Client: An aspartate set among other acidic residues on a helix marks this site on the target, a DUF7661 domain-containing protein. The binder is a nanobody.

Target sequence: MRFDIYRRLQLDIEREAGQWAVYQSVAGKRVRAGEIVIPADVAEDELAAYLDDLYHEMARPGDSVTRVA

Starting nanobody: EVQLVESGGGLVQPGGSLTLSCAASGFTFSDSYMAWYRQAPGKKRELVAGILRIGKGSYMDSVKGRFTISRDNAKNSVYLQMNSLRAEDTAVYYCATRRLSSDPSYLYPLETLWGQGTLVTVSS

This is the structural model for those sequences.
């Protein structure tokens, strides 16, 4: 899954061994975003809202977190 | 300035309960994700539970069913109810929020701001 954060960055989120794994692409390489920990009990359809809360300080009117893949 | 002040830690027997409190100031609390982290001696600080602006809690597997996170936006406070405590829950517990980092925006530019922590010791 890929999420777009306010058209400023993208995160890849995958379910790995029952846990959420968060990645960002850096210089064409997939890099673990280890400081972003998402509890396993957050449902897949809740991930966009969870990310919106984490990044809310940078949101402008009309900004949203969207799943793009 | 952002301040996070934890309280409620102490010594408790296995199977016991404690309630942690965090008083927050210096930011718009009602617009902010809040969380509890903990750090056991010699271990990395780890997420315990988070709570969304609307009050929905989420929990790491190690505490789910035993701990409950809540918030009171009128009091700028977040709480952690800890039940069925175990020796492995012994740690310093930190109230936390996420802020934008001053680092370049091409990374996931969040940083965590922490309180001073409150010690919870679970021992017979």
């Amino acid at each position: 899954m890929r999420f777009d954060i306010y058209r400023r960055l993208q995160l890849d989120i995958e379910r790995e061994a029952g846990q959420w794994a968060v990645y960002q692409s850096v210089a064409g390489k997939r890099v673990r975003a280890g400081e972003i920990v998402i509890p396993a009990d957050v449902a897949e359809d809740e991930l966009a809202a969870y990310l919106d809360d984490l990044y809310h300080e940078m949101a402008r009117p009309g900004d949203s977190v969207t799943r793009v893949a | 300035e952002v301040q996070l002040v934890e309280s409620g830690g102490g010594l408790v027997q296995p199977g016991g309960s404690l309630t942690l409190s965090c008083a927050a100031s210096g930011f718009t609390f009602s617009d902010s994700y809040m969380a509890w982290y903990r750090q056991a001696p010699g271990k990395k600080r780890e997420l315990v539970a988070g709570i969304l602006r609307i009050g929905k809690g989420s929990y790491m597997d190690s505490v789910k069913g035993r701990f409950t996170i809540s918030r009171d936006n009128a009091k700028n406070s977040v709480y952690l109810q800890m039940n069925s405590l175990r020796a492995e829950d012994t740690a310093v517990y930190y109230c936390a929020t996420r802020r934008l980092s001053s680092d370049p925006s091409y990374l996931y530019p969040l940083e965590t701001l922490w309180g001073q922590g409150t010690l919870v010791t679970v021992s017979s």

Consultant: That is the target's Asp53, which meets binder Tyr33, Leu52 and Arg53. Numbering runs sequentially along each chain, without an antibody scheme. All structures and binding effects here are computed, and none is measured.

Client: What does Arg53→Ser do in the binder's CDR2?

Consultant: It is predicted to destabilize the complex. Arginine forms salt bridges with target Asp52 and Asp53 and a hydrogen bond to His56. Serine keeps only hydrogen bonds to Asp53, probably lacking the reach and charge this acidic patch favors. The starting design remains the incumbent, the best so far.

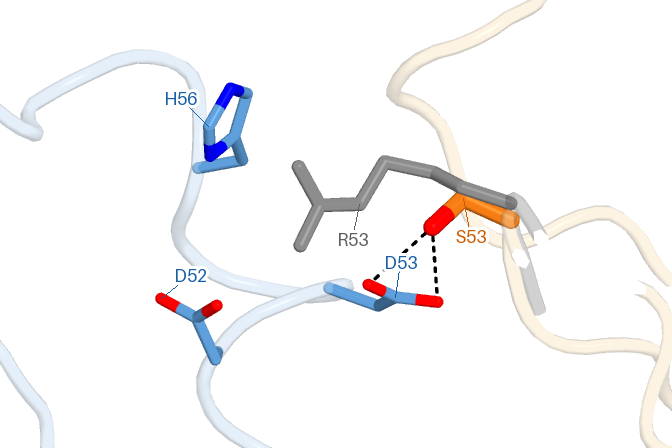
Arg53→Ser beside target Asp52, Asp53 and His56, with the old side chain gray, the new one orange and target residues blue. Each close-up shows one of several predicted models, with close polar atoms joined by dashes; the discussion ignores those that don't recur across predictions.

Client: And Lys56→Thr, in the same loop?

Consultant: This mutant is expected to be a weaker binder. Lysine pairs with target Glu46, a salt bridge threonine cannot make. That may be the cause, though the mutant cannot be placed reliably on the target.

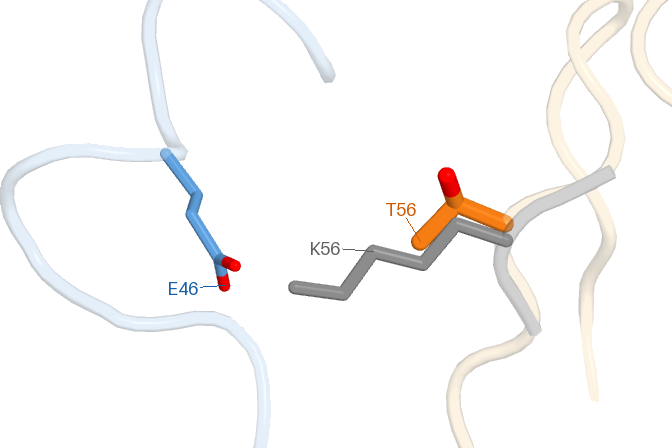
Lys56→Thr with target Glu46.

Client: What about Leu107→Pro in CDR3?

Consultant: The predicted effect is positive, and this becomes the incumbent. Leucine rests against target Val26, while proline has no steady partner. Binder Arg98 moves its hydrogen bond from the backbone of target Glu35 to that of Leu54, binder Pro109 gains target Met58, and binder Tyr108 leaves target Gln24 and Ala33. Proline restricts the backbone, so it may help by reshaping the loop.

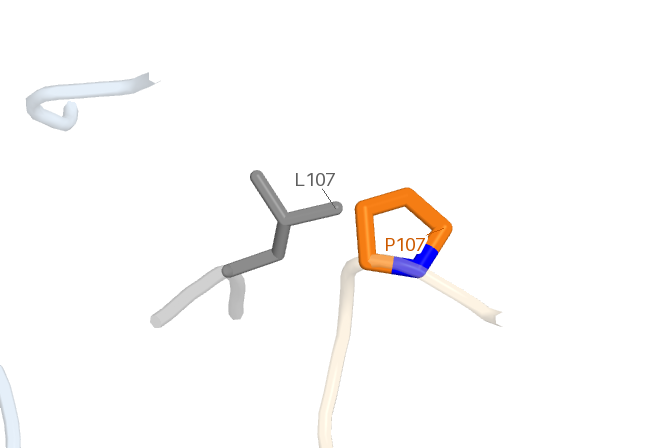
Leu107→Pro, with the old binder laid onto the new pose and no target residue near enough to draw.

Client: How does Tyr59→Ile in CDR2 fare?

Consultant: It brings a large predicted loss. Either residue hydrogen-bonds through the backbone to target Asp41, so the local contact doesn't explain it. Elsewhere some contacts appear, while others vanish, including the bonds from binder Arg53 to target His56 and binder Asp61 to target Gln19.

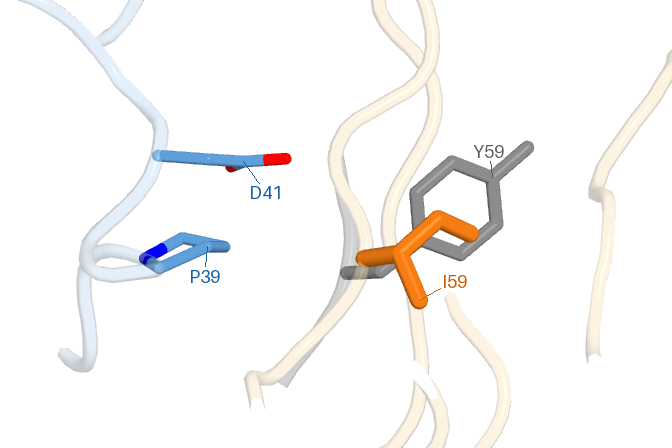
Tyr59→Ile near target Pro39 and Asp41.

Client: Suppose CDR1 and CDR2 change together, with Asp31→Leu + Arg53→Tyr + Ser58→Arg + Tyr59→Arg?

Consultant: That is expected to be a much weaker binder. In the incumbent, these positions respectively graze target His56, pair with Asp52 and Asp53, lie against Pro39 and bond to Asp41. The mutant's placement is uncertain. Losing the salt bridges plausibly hurts, but no single replacement can be blamed.

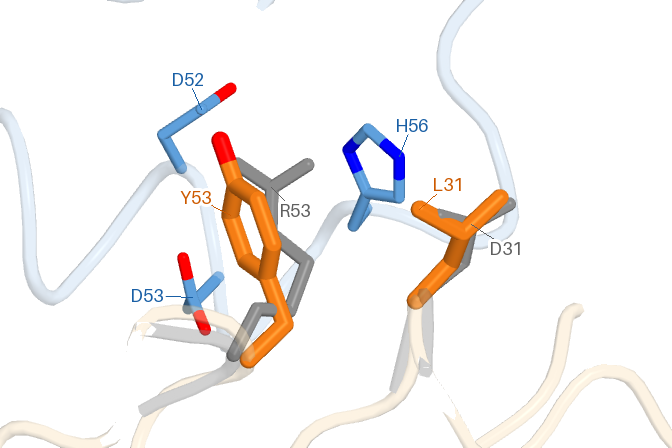
Arg53→Tyr + Asp31→Leu laid onto the earlier design's pose, with target Asp52, Asp53 and His56.

Client: What happens with Leu100→Lys in CDR3?

Consultant: It is predicted to stabilize the complex and is carried forward. Leucine lies against target Glu57 and Met58, with a backbone hydrogen bond to Glu57. Lysine only brushes them, while binder Arg98 gains a salt bridge to target Glu35. A positive charge may suit these acidic surroundings even without close contact.

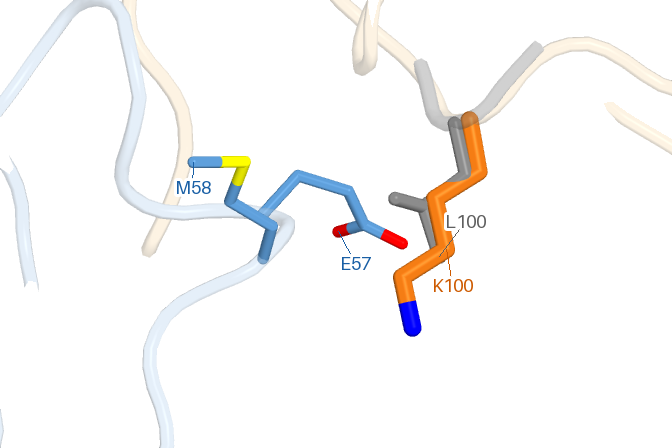
Leu100→Lys beside target Glu57 and Met58.

Client: And Tyr106→Gln, further along that loop?

Consultant: The predicted effect is negative. Neither residue holds a steady contact with the target, so the cause is probably indirect. Among several shifts, binder Arg98 loses its salt bridge to target Glu35 and its packing against Leu54.

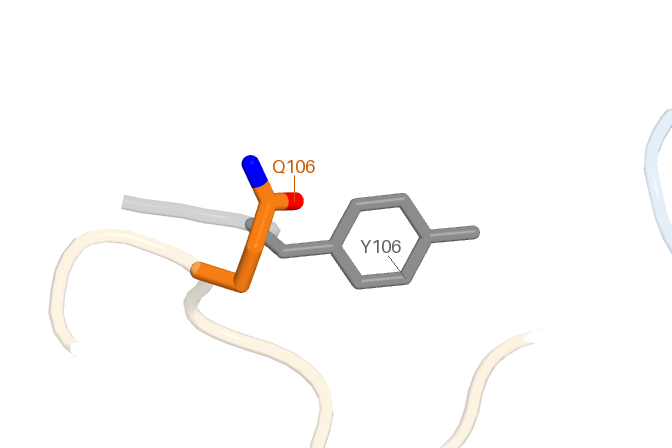
Tyr106→Gln, with no target residue close enough to show.

Client: What of Lys56→Arg + Arg98→Asn + Tyr108→His + Leu110→Trp, across CDR2 and CDR3?

Consultant: The combination is predicted to destabilize the complex greatly. Binder Arg56 preserves the salt bridge to target Glu46. Binder Asn98 still bonds to the backbone of target Leu54 but loses the salt bridge to Glu35, which binder His108 now hydrogen-bonds. Binder Trp110 keeps target Tyr55 and Met58 and trades Glu57 for Leu9. Lost charge or added bulk could be responsible, but their effects can't be separated.

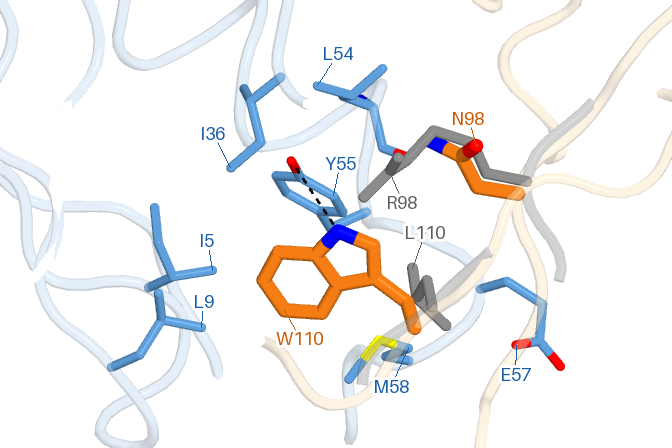
Leu110→Trp + Arg98→Asn among target residues including Leu9, Leu54, Tyr55 and Met58.

Client: How about Arg98→Lys alone in CDR3?

Consultant: Predicted binding is essentially unchanged, so the incumbent stays. Lysine bonds to the backbone of target Glu35, replacing arginine's salt bridge to Glu35 and contacts with Leu54. Binder Lys100 gains a backbone bond to target Glu57 while binder Pro109 leaves target Met58, so gains and losses may cancel.

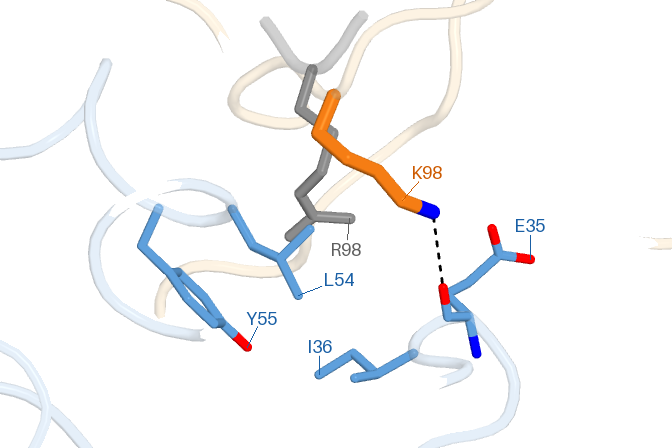
Arg98→Lys with target Glu35, Ile36, Leu54 and Tyr55.

Client: And Arg98→Lys + Tyr106→Gln + Tyr108→Met + Pro109→Gln, all in CDR3?

Consultant: This is a predicted gain, and all four enter the incumbent. Where binder Tyr108 leans on target Glu35, methionine nestles among Ile5, Arg8, Leu9, Tyr55 and Met58, a largely hydrophobic patch suited to a flexible nonpolar chain. Binder Gln109 only skims target Met58, where proline sits closely. Binder Lys98 forms a salt bridge to target Glu35, and binder Leu110 gains target Ile36. Methionine is a tempting explanation, since the first two replacements bring no gain alone, but no mutant isolates it.

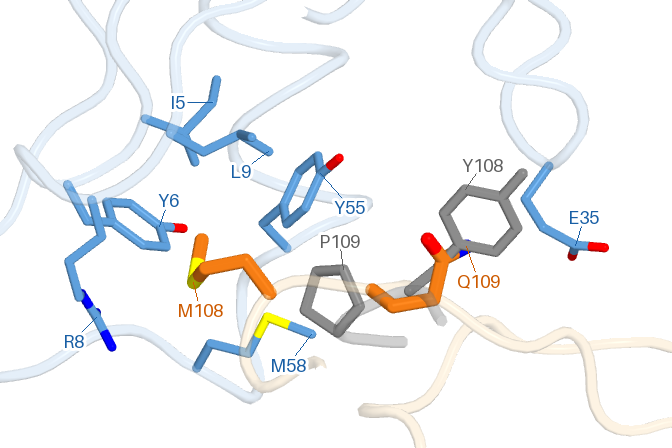
Tyr108→Met + Pro109→Gln, with the old binder laid onto the new pose, near target residues including Ile5, Leu9, Glu35, Tyr55 and Met58.

Client: What follows from Lys98→Tyr + Pro107→Arg + Met108→Tyr + Gln109→Pro in that loop?

Consultant: The predicted effect is strongly negative. Binder Tyr108 leaves the hydrophobic patch, which binder Pro109 only partly covers. Binder Tyr98 keeps the bond to target Glu35's backbone but loses the salt bridge, and binder Arg107 reaches target Gln24 and Val26. Poorer filling of the patch may contribute, though any of the four could matter.

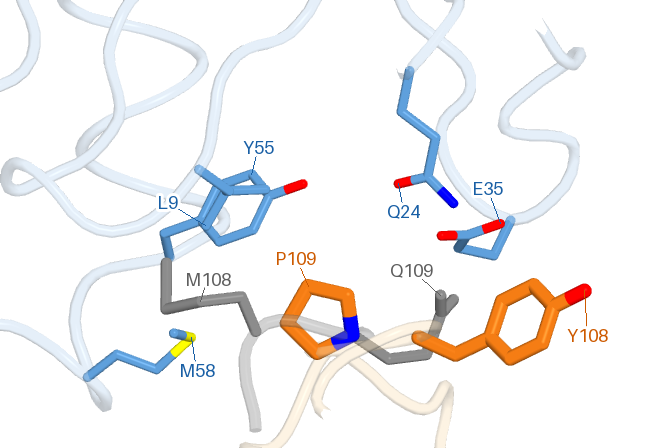
Met108→Tyr + Gln109→Pro, with the old binder laid onto the new pose, beside target Leu9, Gln24, Glu35, Tyr55 and Met58.

Client: What does Thr112→Val do, near the end of CDR3?

Consultant: A weaker binder is expected. Threonine hydrogen-bonds to target Glu35, whereas valine, similar in size but without a hydroxyl, makes no lasting contact. That suggests the hydroxyl matters. Binder Leu110 also loses target Ile36.

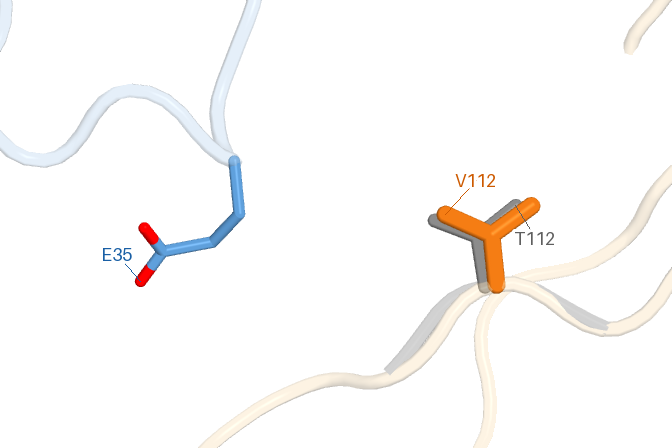
Thr112→Val beside target Glu35.

Client: And Arg53→Ser + Arg99→Ile + Leu110→Tyr + Thr112→Pro, spanning CDR2 and CDR3?

Consultant: The predicted loss is large. The incumbent uses these positions for salt bridges to target Asp52, Asp53 and Glu57, packing against Ile36, Leu54 and Tyr55, and a hydrogen bond to Glu35. No dependable arrangement emerges for the mutant, perhaps because so many anchors change at once.

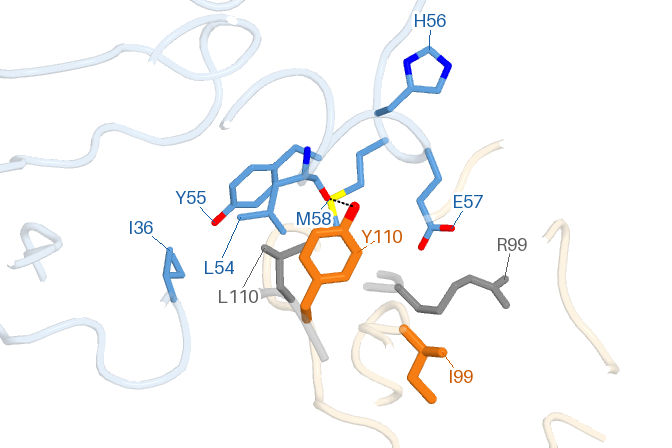
Leu110→Tyr + Arg99→Ile with target residues including Ile36, Leu54, Tyr55 and Glu57.

Client: How does Glu111→Gln in CDR3 compare?

Consultant: The predicted effect is about neutral, and the incumbent stands. Both residues merely graze target Glu35, which may be why removing the charge matters little.

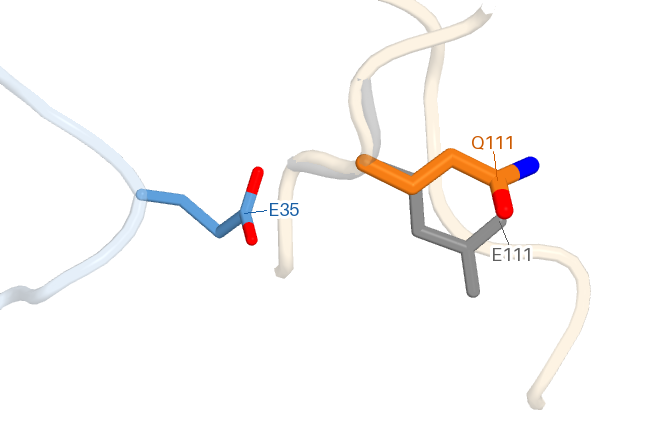
Glu111→Gln near target Glu35.

Client: What about Thr112→Lys next door?

Consultant: It is predicted to destabilize the complex severely. Despite its opposite charge, lysine hardly meets target Glu35, and threonine's hydrogen bond is gone. Binder Leu110 again loses target Ile36. A short hydrogen-bonding side chain seems to fit here, though the contacts don't explain why lysine costs more than valine.

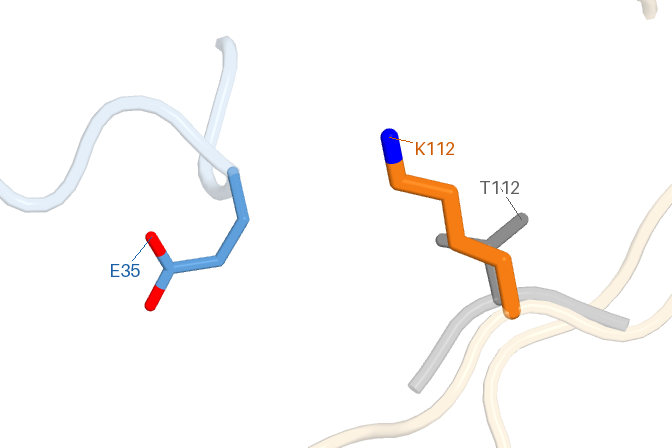
Thr112→Lys beside target Glu35.

Client: And Arg53→Gln in CDR2?

Consultant: This mutant is expected to bind more weakly. Glutamine touches and hydrogen-bonds to target Asp53, but gives up the salt bridges and the contact with target His56. As with serine, neutral hydrogen bonding appears not to substitute for arginine.

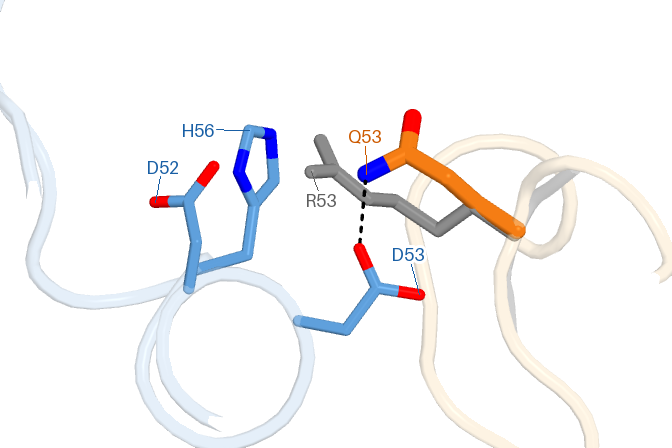
Arg53→Gln with target Asp52, Asp53 and His56.

Client: What does Lys100→Ile do in CDR3?

Consultant: It gives a predicted loss. Isoleucine keeps the backbone bond to target Glu57 and the contact with Met58, and adds packing against Tyr55 and Glu57. Since lysine also outperforms leucine here, charge probably counts for more than nonpolar contact.

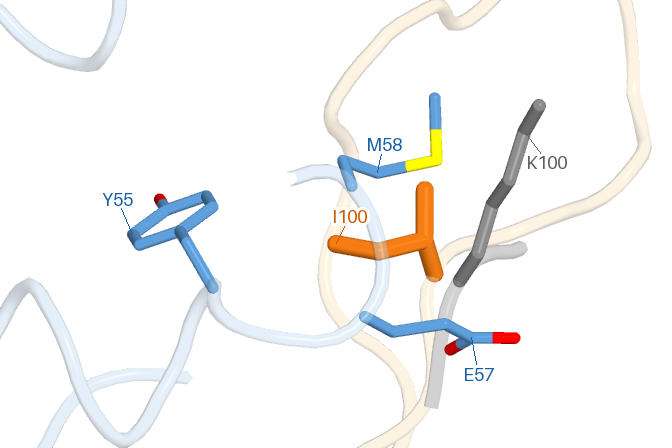
Lys100→Ile beside target Tyr55, Glu57 and Met58.

Client: Which design comes out best overall?

Consultant: The one carrying Arg98→Lys + Leu100→Lys + Tyr106→Gln + Leu107→Pro + Tyr108→Met + Pro109→Gln. It is expected to be a much stronger binder than the start, and its interface is modelled with confidence.

Final sequence: EVQLVESGGGLVQPGGSLTLSCAASGFTFSDSYMAWYRQAPGKKRELVAGILRIGKGSYMDSVKGRFTISRDNAKNSVYLQMNSLRAEDTAVYYCATKRKSSDPSQPMQLETLWGQGTLVTVSS

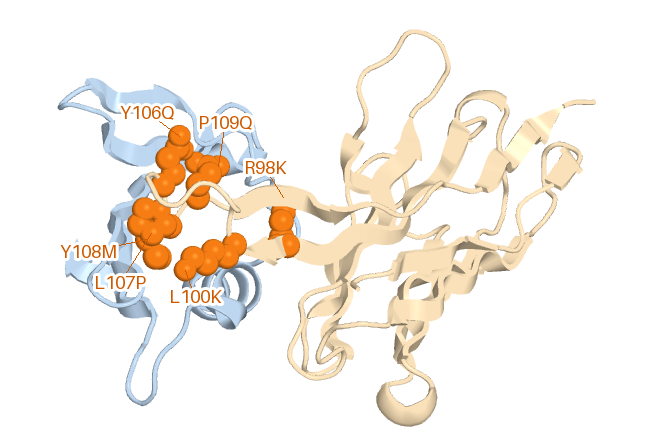
The whole final complex, with the target pale blue, the binder pale orange and side chains that differ from the start as orange spheres.

Client: So what does this target want from a binder?

Consultant: The predictions favor long, positive side chains facing its acidic residues: binder Arg53 at target Asp52 and Asp53, binder Lys56 at target Glu46, binder Arg99 and Lys100 near target Glu57, and lysine or arginine at binder position 98 for target Glu35. They also favor Pro107 in CDR3, the hydroxyl of binder Thr112 and, for unclear reasons, binder Tyr59.

Binder Met108 and Leu110 cover the hydrophobic surface around target Tyr55, though their support comes only from combined replacements. Binder Tyr33 and Leu52 meet target Tyr50, and framework Leu47 and Met60 meet target Val37 and Pro39, but no mutant varies them. The predictions argue against neutral replacements at binder positions 53, 56 and 100, isoleucine at 59, and valine or lysine at 112, where even a positive charge near an acidic residue fails to make up for a well-placed hydrogen bond.